A protein surface that mixes oily and charged side chains sets a binder a double problem: it must cover the nonpolar groups without leaving polar ones cut off from both water and partners. The site considered here, on an archaeal PIN domain-containing protein, is such a surface, with aromatic, aliphatic, acidic and basic residues spread over helices and loops.

The target sequence is: MREAVVDASVVVKWFVEEEGSDKALKVRDMYVEGEVELVAPELLVYEVLNALYYKRLFSEEEMAQVLEALEAYSFKLYPLKGEYARKALEISYRCDVTVYDASYVALAVLRDTYVYTADEKLARRLGEPYSGRVKLISSL

The starting design, a 65-residue minibinder, is: SRQRLIKVGKWAANFLDEEDASELRAIVDHLESMAPDQPLNEEDEALYKRMVELAKKLGPLPGIR

Here is the predicted structure of the unmutated complex.
């Protein structure tokens, strides 16, 4: 079973109907079916909750349900430490991108896979040689 | 894994329509009653696949608009 990195822009679309949600749900379905193993930085949970919080669409009780869903999905989550952290810093400085963006890309590099994202500008912000690690869900 | 999908199924059942939720909960109860390492017979494999199909029916949360 192959791995893929998933970012918050994809996971948020599992909970809110917006542009690209149909493509994001395809990624969820591949994971549920066992076709792909989804991995992410621990940062993912913070970003998903924060993004949904600022959409102002959910009560605290509904947000608790989002949290329960994330726990039920049980993504393999990685703390930013050791070799992973060093790779993230390298990417951040080389590409002039945030450590947040770099943390997703570094994980993909170290696990020899791609980041599924709905952020159409991520590859452009990264540039070479890391732009090839970005897989836009719009292309699914 | 079977345990992950059981967790997803329990959560998803809270948001499916009553008929689908009832079916999903029955499947979860059955699979959860089995020993973790107990191999699935042909009938249980069909139930497992049905649980996957029911879980996939869940769309975005309907709680607010």
């Amino acid at each position: 079973m192959r791995e893929a990195v998933v970012d918050a822009s994809v996971v948020v679309k599992w909970f809110v109907e917006e542009e690209g949600s149909d493509k994001a749900l395809k990624v969820r379905d591949m994971y549920v079916e066992g076709e792909v193993e989804l991995v992410a930085p621990e940062l993912l949970v913070y970003e998903v909750l924060n993004a949904l919080y600022y959409k102002r669409l959910f009560s605290e009780e509904e947000m608790a349900q989002v949290l329960e869903a994330l726990e039920a999905y049980s993504f393999k989550l990685y703390p930013l430490k050791g070799e992973y952290a060093r790779k993230a810093l390298e990417i951040s400085y080389r590409c002039d991108v945030t450590v947040y963006d770099a943390s997703y890309v570094a994980l993909a590099v170290l696990r020899d896979t791609y980041v599924y994202t709905a952020d159409e500008k991520l590859a452009r912000r990264l540039g070479e040689p890391y732009s090839g690690r970005v897989k836009l869900i719009s292309s699914l | 894994s079977r345990q992950r999908l059981i967790k997803v199924g329990k959560w998803a059942a809270n948001f499916l329509d009553e008929e689908d939720a009832s079916e999903l909960r029955a499947i979860v109860d059955h699979l959860e009653s089995m020993a973790p390492d107990q191999p699935l017979n042909e009938e249980d494999e069909a139930l497992y696949k049905r649980m996957v199909e029911l879980a996939k029916k869940l769309g975005p949360l309907p709680g607010i608009r």

All structures and effects on binding described here are computed predictions, and none has been measured. Each mutant is made from the current lead, meaning the best design so far, and is compared with it.

What does P60->Q, in the binder's C-terminal loop, do to the starting design? The mutant is a poorer predicted binder. P60 rests against target V16 and E17, whereas the glutamine version cannot be placed reliably on the target. Proline restricts the backbone, so it may hold this loop in a shape that suits the site.

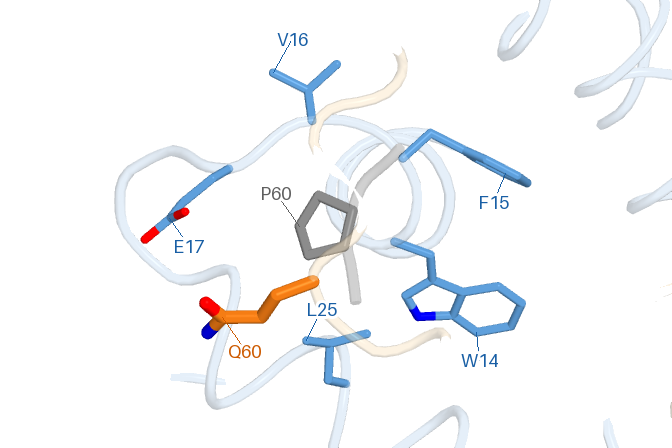
P60->Q beside target W14, F15, V16 and E17, with the old side chain in gray, the new one in orange and target residues in blue. Each close-up shows one of several predicted models, with close polar atoms joined by dashes; the text goes by what most predictions agree on, which may be fewer bonds.

How does K56->R, in the binder's third helix, compare? It is predicted to be deleterious. K56 lies against target D29 and E33, forms a salt bridge with E33, and hydrogen bonds through its backbone to target R28. The mutant yields no dependable model of the complex. Since arginine keeps the positive charge, the shape of the side chain probably matters too.

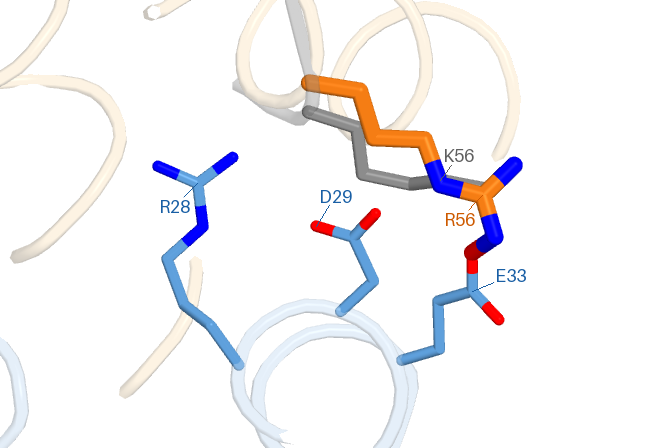
K56->R with target R28, D29 and E33.

What follows from R4->L in the binder's first helix? The result is a poorer predicted binder, whose position on the target is uncertain. R4 lies along target Y31 and Y73, hydrogen bonds to Y31 and pairs with the charge of target E37. Leucine could offer the tyrosines a nonpolar surface, but its side chain can make neither polar interaction, which may account for the loss.

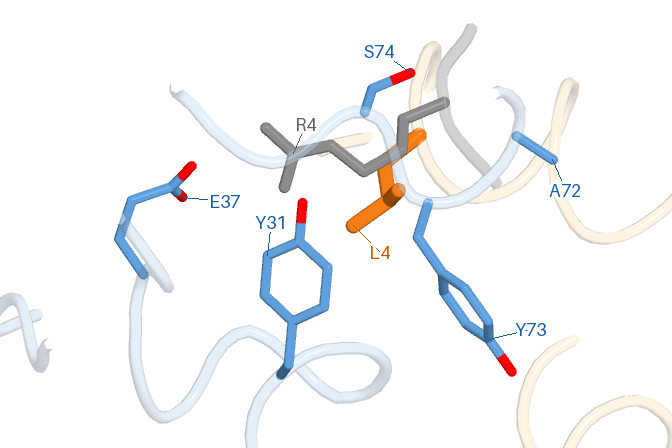
R4->L with target Y31, E37 and Y73.

Does I64->Q, near the end of the binder's C-terminal loop, change anything? It is predicted to be neutral, and the starting design stays the current lead. I64 touches target F58 and E62, while glutamine settles against target V16 and E17 and hydrogen bonds to the E17 backbone. The tail seems to exchange one resting place for another of similar worth.

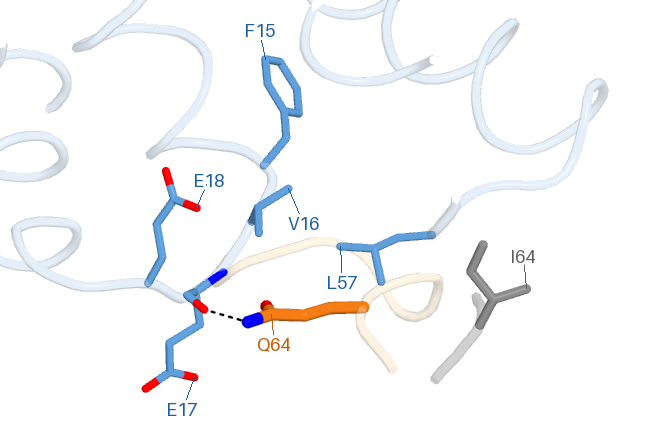
I64->Q, with the old binder laid onto the new pose, near target V16 and E17.

What is the effect of W11->L, midway along the binder's first helix? This replacement is predicted to be neutral and is not kept. W11 covers target F15, E68 and A69 and hydrogen bonds to target Q65, including its backbone. Leucine reaches only target A69 and A72, while binder R4 loses target Y73 and binder I64 loses target F58. The contacts do not explain why these losses cost so little.

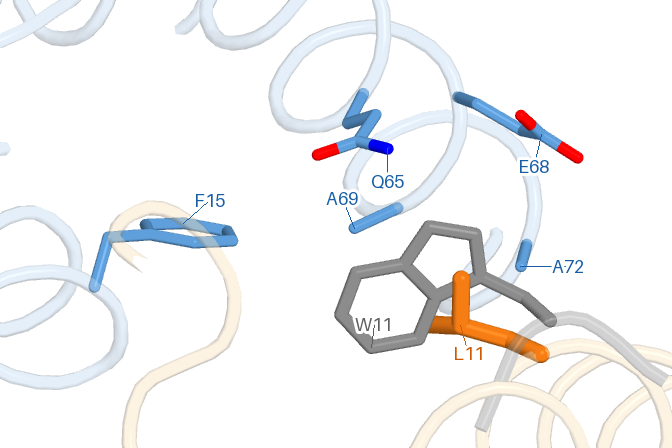
W11->L with target F15, Q65, E68, A69 and A72.

How does L5->N, early in the binder's first helix, fare? The mutant is a far better predicted binder and becomes the current lead. L5 only grazes target V32, but asparagine sits against it and hydrogen bonds to its backbone. Binder V52 and K56 also gain contact with V32, and binder I64 exchanges target E62 for V16, although binder R4 gives up its salt bridge to target E37. A short amide that satisfies an exposed backbone group plausibly helps seat both helices around V32.

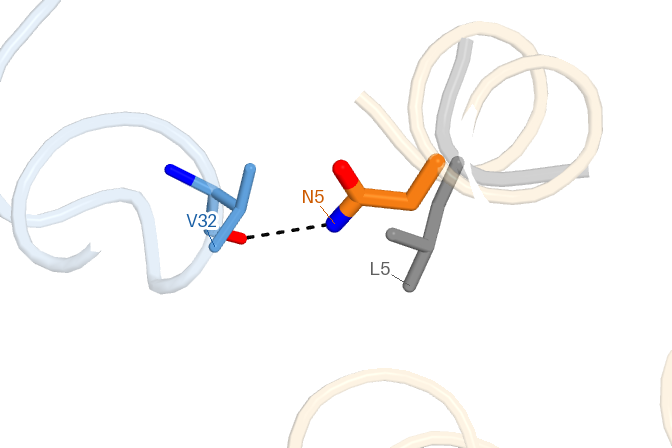
L5->N beside target V32.

With N5 in the binder, what comes of W11->F in the same helix? It is predicted to be deleterious. Phenylalanine meets target Q65, E68 and A69, but lacks tryptophan's contact with target F15 and its hydrogen bonding to Q65. Binder K56 and I64 also part from target V32 and F58, respectively. An aromatic ring alone appears insufficient in this lead, though the neutral leucine result suggests that tryptophan's value depends on the surrounding design.

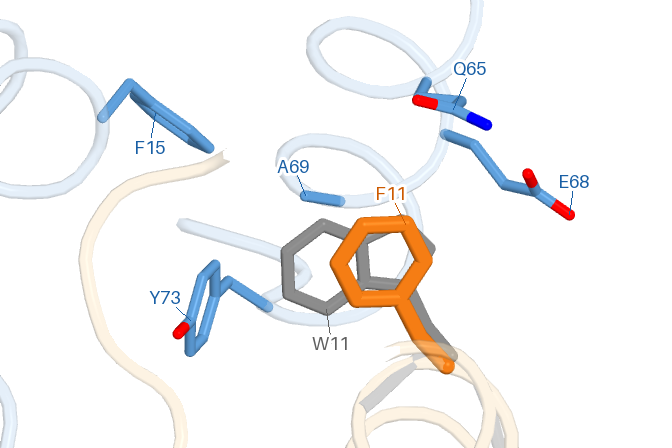
W11->F with target F15, Q65, E68 and A69.

What happens with A55->P in the binder's third helix? This gives a poorer predicted binder. Both side chains merely brush target R28, but binder K56 loses its backbone hydrogen bond to R28 and its contact with target V32, and binder L61 loses its backbone pairing with target F15. Proline lacks the amide hydrogen that a helix uses, so it likely distorts this turn and the loop beyond.

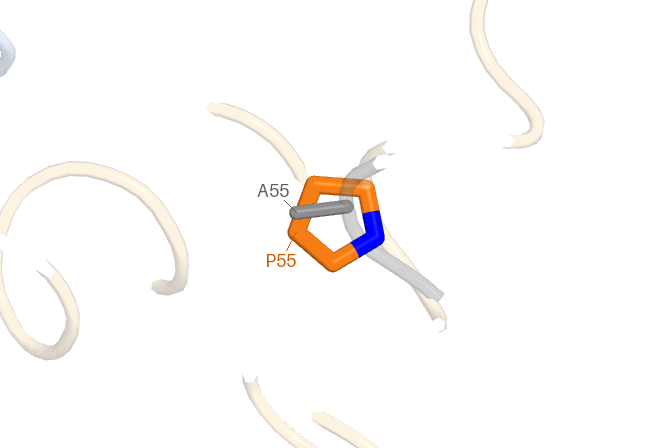
A55->P, with no target residue near enough to be drawn.

Where does N5->G, in the binder's first helix, rank? It is a far poorer predicted binder, with no trustworthy bound arrangement. Glycine has no side chain to reproduce asparagine's contact with target V32 or its hydrogen bond to that backbone. Its flexibility may also loosen the helix.

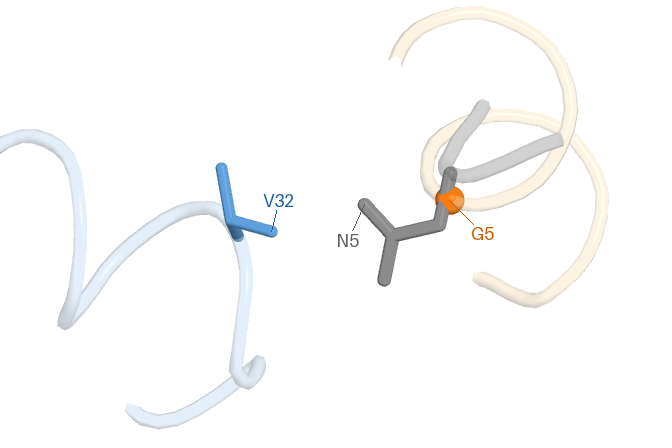
N5->G beside target V32.

What does I64->K do in the binder's tail? It is predicted to be beneficial, and the current lead now carries L5->N/I64->K. Isoleucine lies against target V16 and F58. Lysine lies along target F58 and S59, and its backbone hydrogen bonds to that of target L57. No salt bridge appears, so the gain may come from a long, flexible side chain that lets the backbones pair, something the glutamine mutant does not show.

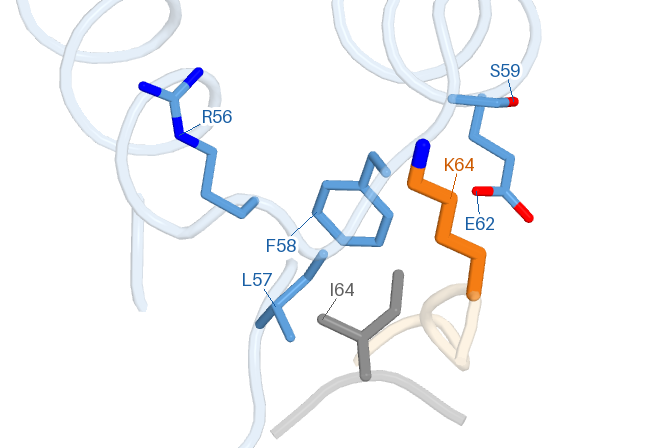
I64->K, with the old binder laid onto the new pose, near target L57, F58 and S59.

How does the design respond to L58->F, in the loop after the binder's third helix? The replacement is predicted to be strongly deleterious. Both residues hydrogen bond through the backbone to target R28. The ring adds contact with target F15, and binder R4 regains its salt bridge to target E37. However, binder W11 loses a hydrogen bond to target Q65, binder V52 leaves target V32, and binder K64 no longer pairs with the target L57 backbone. Making room for the ring apparently disturbs distant parts of the interface.

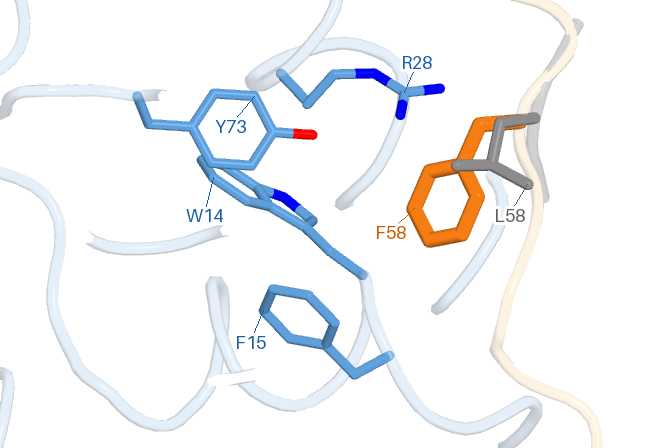
L58->F with target W14, F15, R28 and Y73.

What about W11->Q in the binder's first helix? This mutant is a far poorer predicted binder. Glutamine touches target E68 and A72, without tryptophan's contacts to target F15, Q65 and A69. Some contacts form elsewhere, including binder L58 with target Y73, but binder R4 loses that tyrosine and binder V52 and K56 lose target V32. A flexible amide seems unable to stand in for the broad, rigid indole, even though both can donate hydrogen bonds.

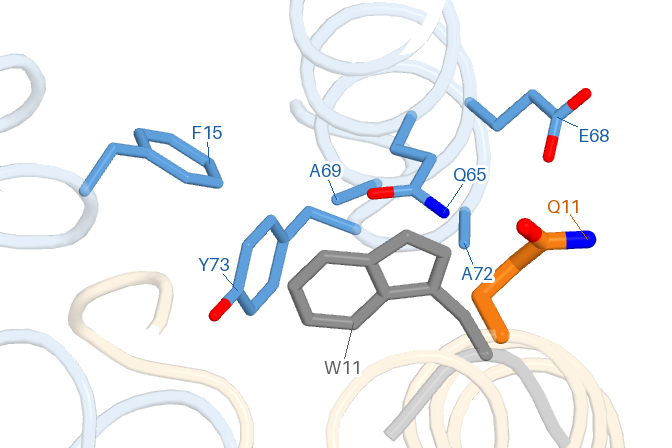
W11->Q with target F15, Q65, E68, A69 and A72.

And how does W11->V fare at the same binder position? It too is predicted to be strongly deleterious. Valine meets target E68, A69 and A72 but misses target F15 and Q65. Binder V52 and K56 again leave target V32, and the tail rearranges: binder L61 loses its backbone bond to target F15 as binder K64 gains one to target E17. Valine's short reach and modest helix propensity may both contribute.

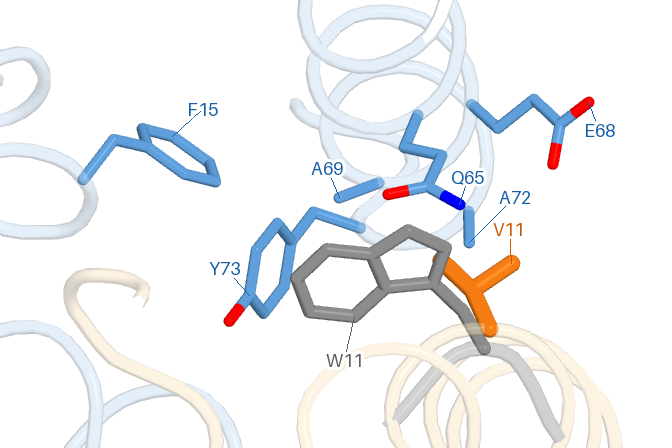
W11->V with target F15, Q65, E68, A69 and A72.

What results from F15->S, a turn further along the binder's first helix? A far poorer predicted binder results. Binder F15 leans on target Q65, whereas serine makes no lasting contact with the target. Binder W11 loses a hydrogen bond to Q65, and binder L61 trades packing against target F15 for target E62, which also bonds to the backbone of binder G63. The ring may help by holding Q65 in place for the tryptophan.

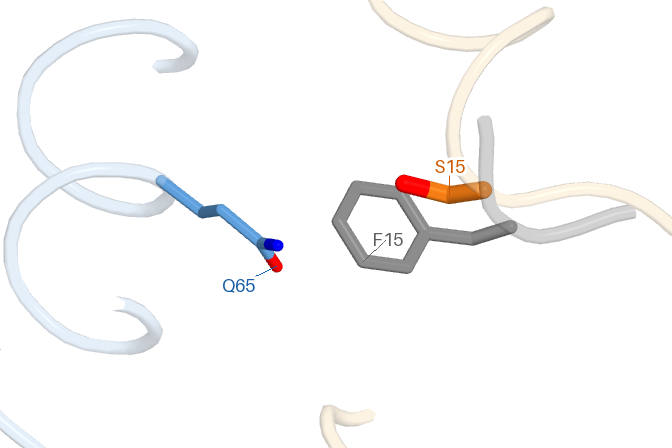
Binder replacement F15->S beside target Q65.

How does K56->D, in the binder's third helix, turn out? It is predicted to be strongly deleterious, and the complex can no longer be modelled with confidence. Lysine contacts target D29, V32 and E33 and forms a salt bridge with E33. Aspartate would bring a short, negative side chain to those acidic residues, so repulsion is a likely cost on top of losing lysine's fit.

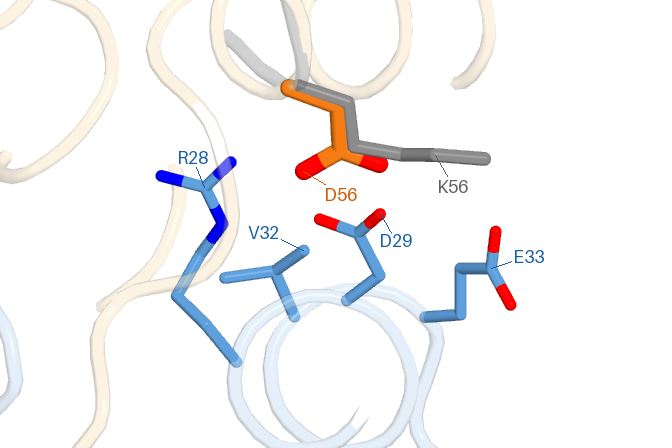
K56->D, with the mutant laid onto the earlier design's pose, near target R28, D29, V32 and E33.

What does A55->I bring to the same helix? The mutant is a better predicted binder and becomes the current lead. Alanine just reaches target R28, and isoleucine lightly touches both R28 and target V32. Nearby, binder V52 gains contact with target E33 while binder K56 loses V32. Extra nonpolar bulk may fill space without the backbone disruption expected of proline, but such small contact changes explain the gain only in part.

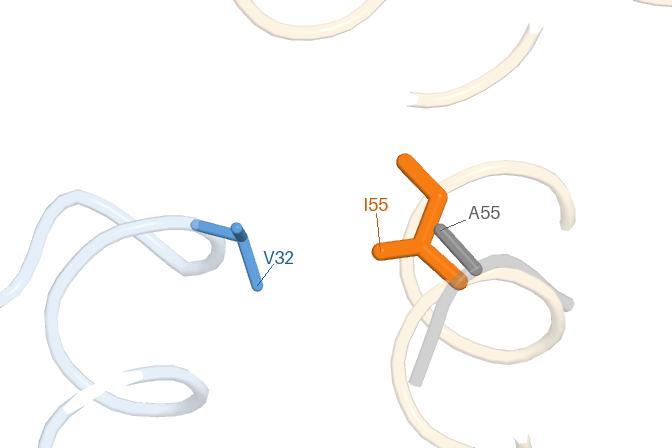
A55->I beside target V32.

How does F15->T, in the binder's first helix, compare with this lead? It is predicted to be deleterious and is not kept. Threonine has no persistent target contact where phenylalanine rests on target Q65. Binder W11 now leans on Q65 and binder I55 sits closer against target V32, but W11 loses a hydrogen bond to Q65, as in the serine mutant. Both results suggest that a small hydroxyl side chain cannot provide the ring's support.

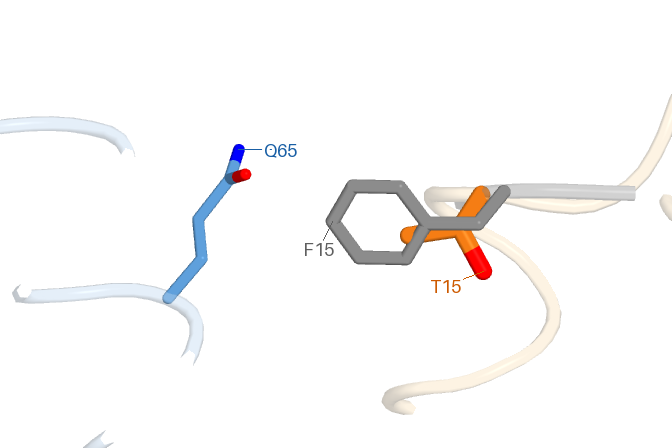
Binder replacement F15->T beside target Q65.

The best design overall carries L5->N/A55->I/I64->K. It is a far better predicted binder than the start, and its interface is modelled with confidence.

Its sequence is: SRQRNIKVGKWAANFLDEEDASELRAIVDHLESMAPDQPLNEEDEALYKRMVELIKKLGPLPGKR

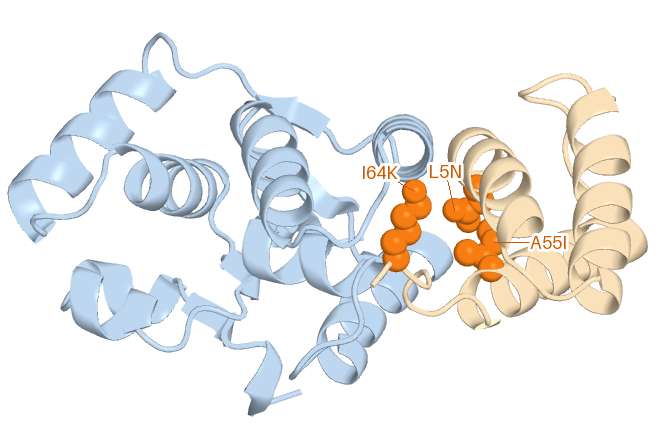
The whole final complex, with the target in pale blue, the binder in pale orange and the side chains that differ from the start as orange spheres.

Against this target, the predictions favor a first helix that combines well-placed hydrogen bonds with broad side chains. Binder R4 engages target Y31 and Y73, and binder N5, the source of the largest gain, bonds to the backbone of target V32. Binder K7 and V8 cover target A72, though neither is varied here. Binder W11 and F15 meet the target around Q65. Leucine is tolerated at binder position 11 in the starting design, but every replacement tried there once N5 is present is predicted to be deleterious.

In the binder's third helix, the predictions favor isoleucine at 55 near target V32, and lysine at 56 facing target D29 and E33, over either arginine or aspartate. In the binder's tail they favor leucine at 58, proline at 60 and lysine at 64, with the backbones of L58, L61 and K64 bonding to target R28, F15 and L57, respectively. The other binder choices they argue against are leucine at 4, glycine at 5, small polar residues at 15, proline at 55, glutamine at 60, and phenylalanine at 58, where an added local contact comes with losses across the interface.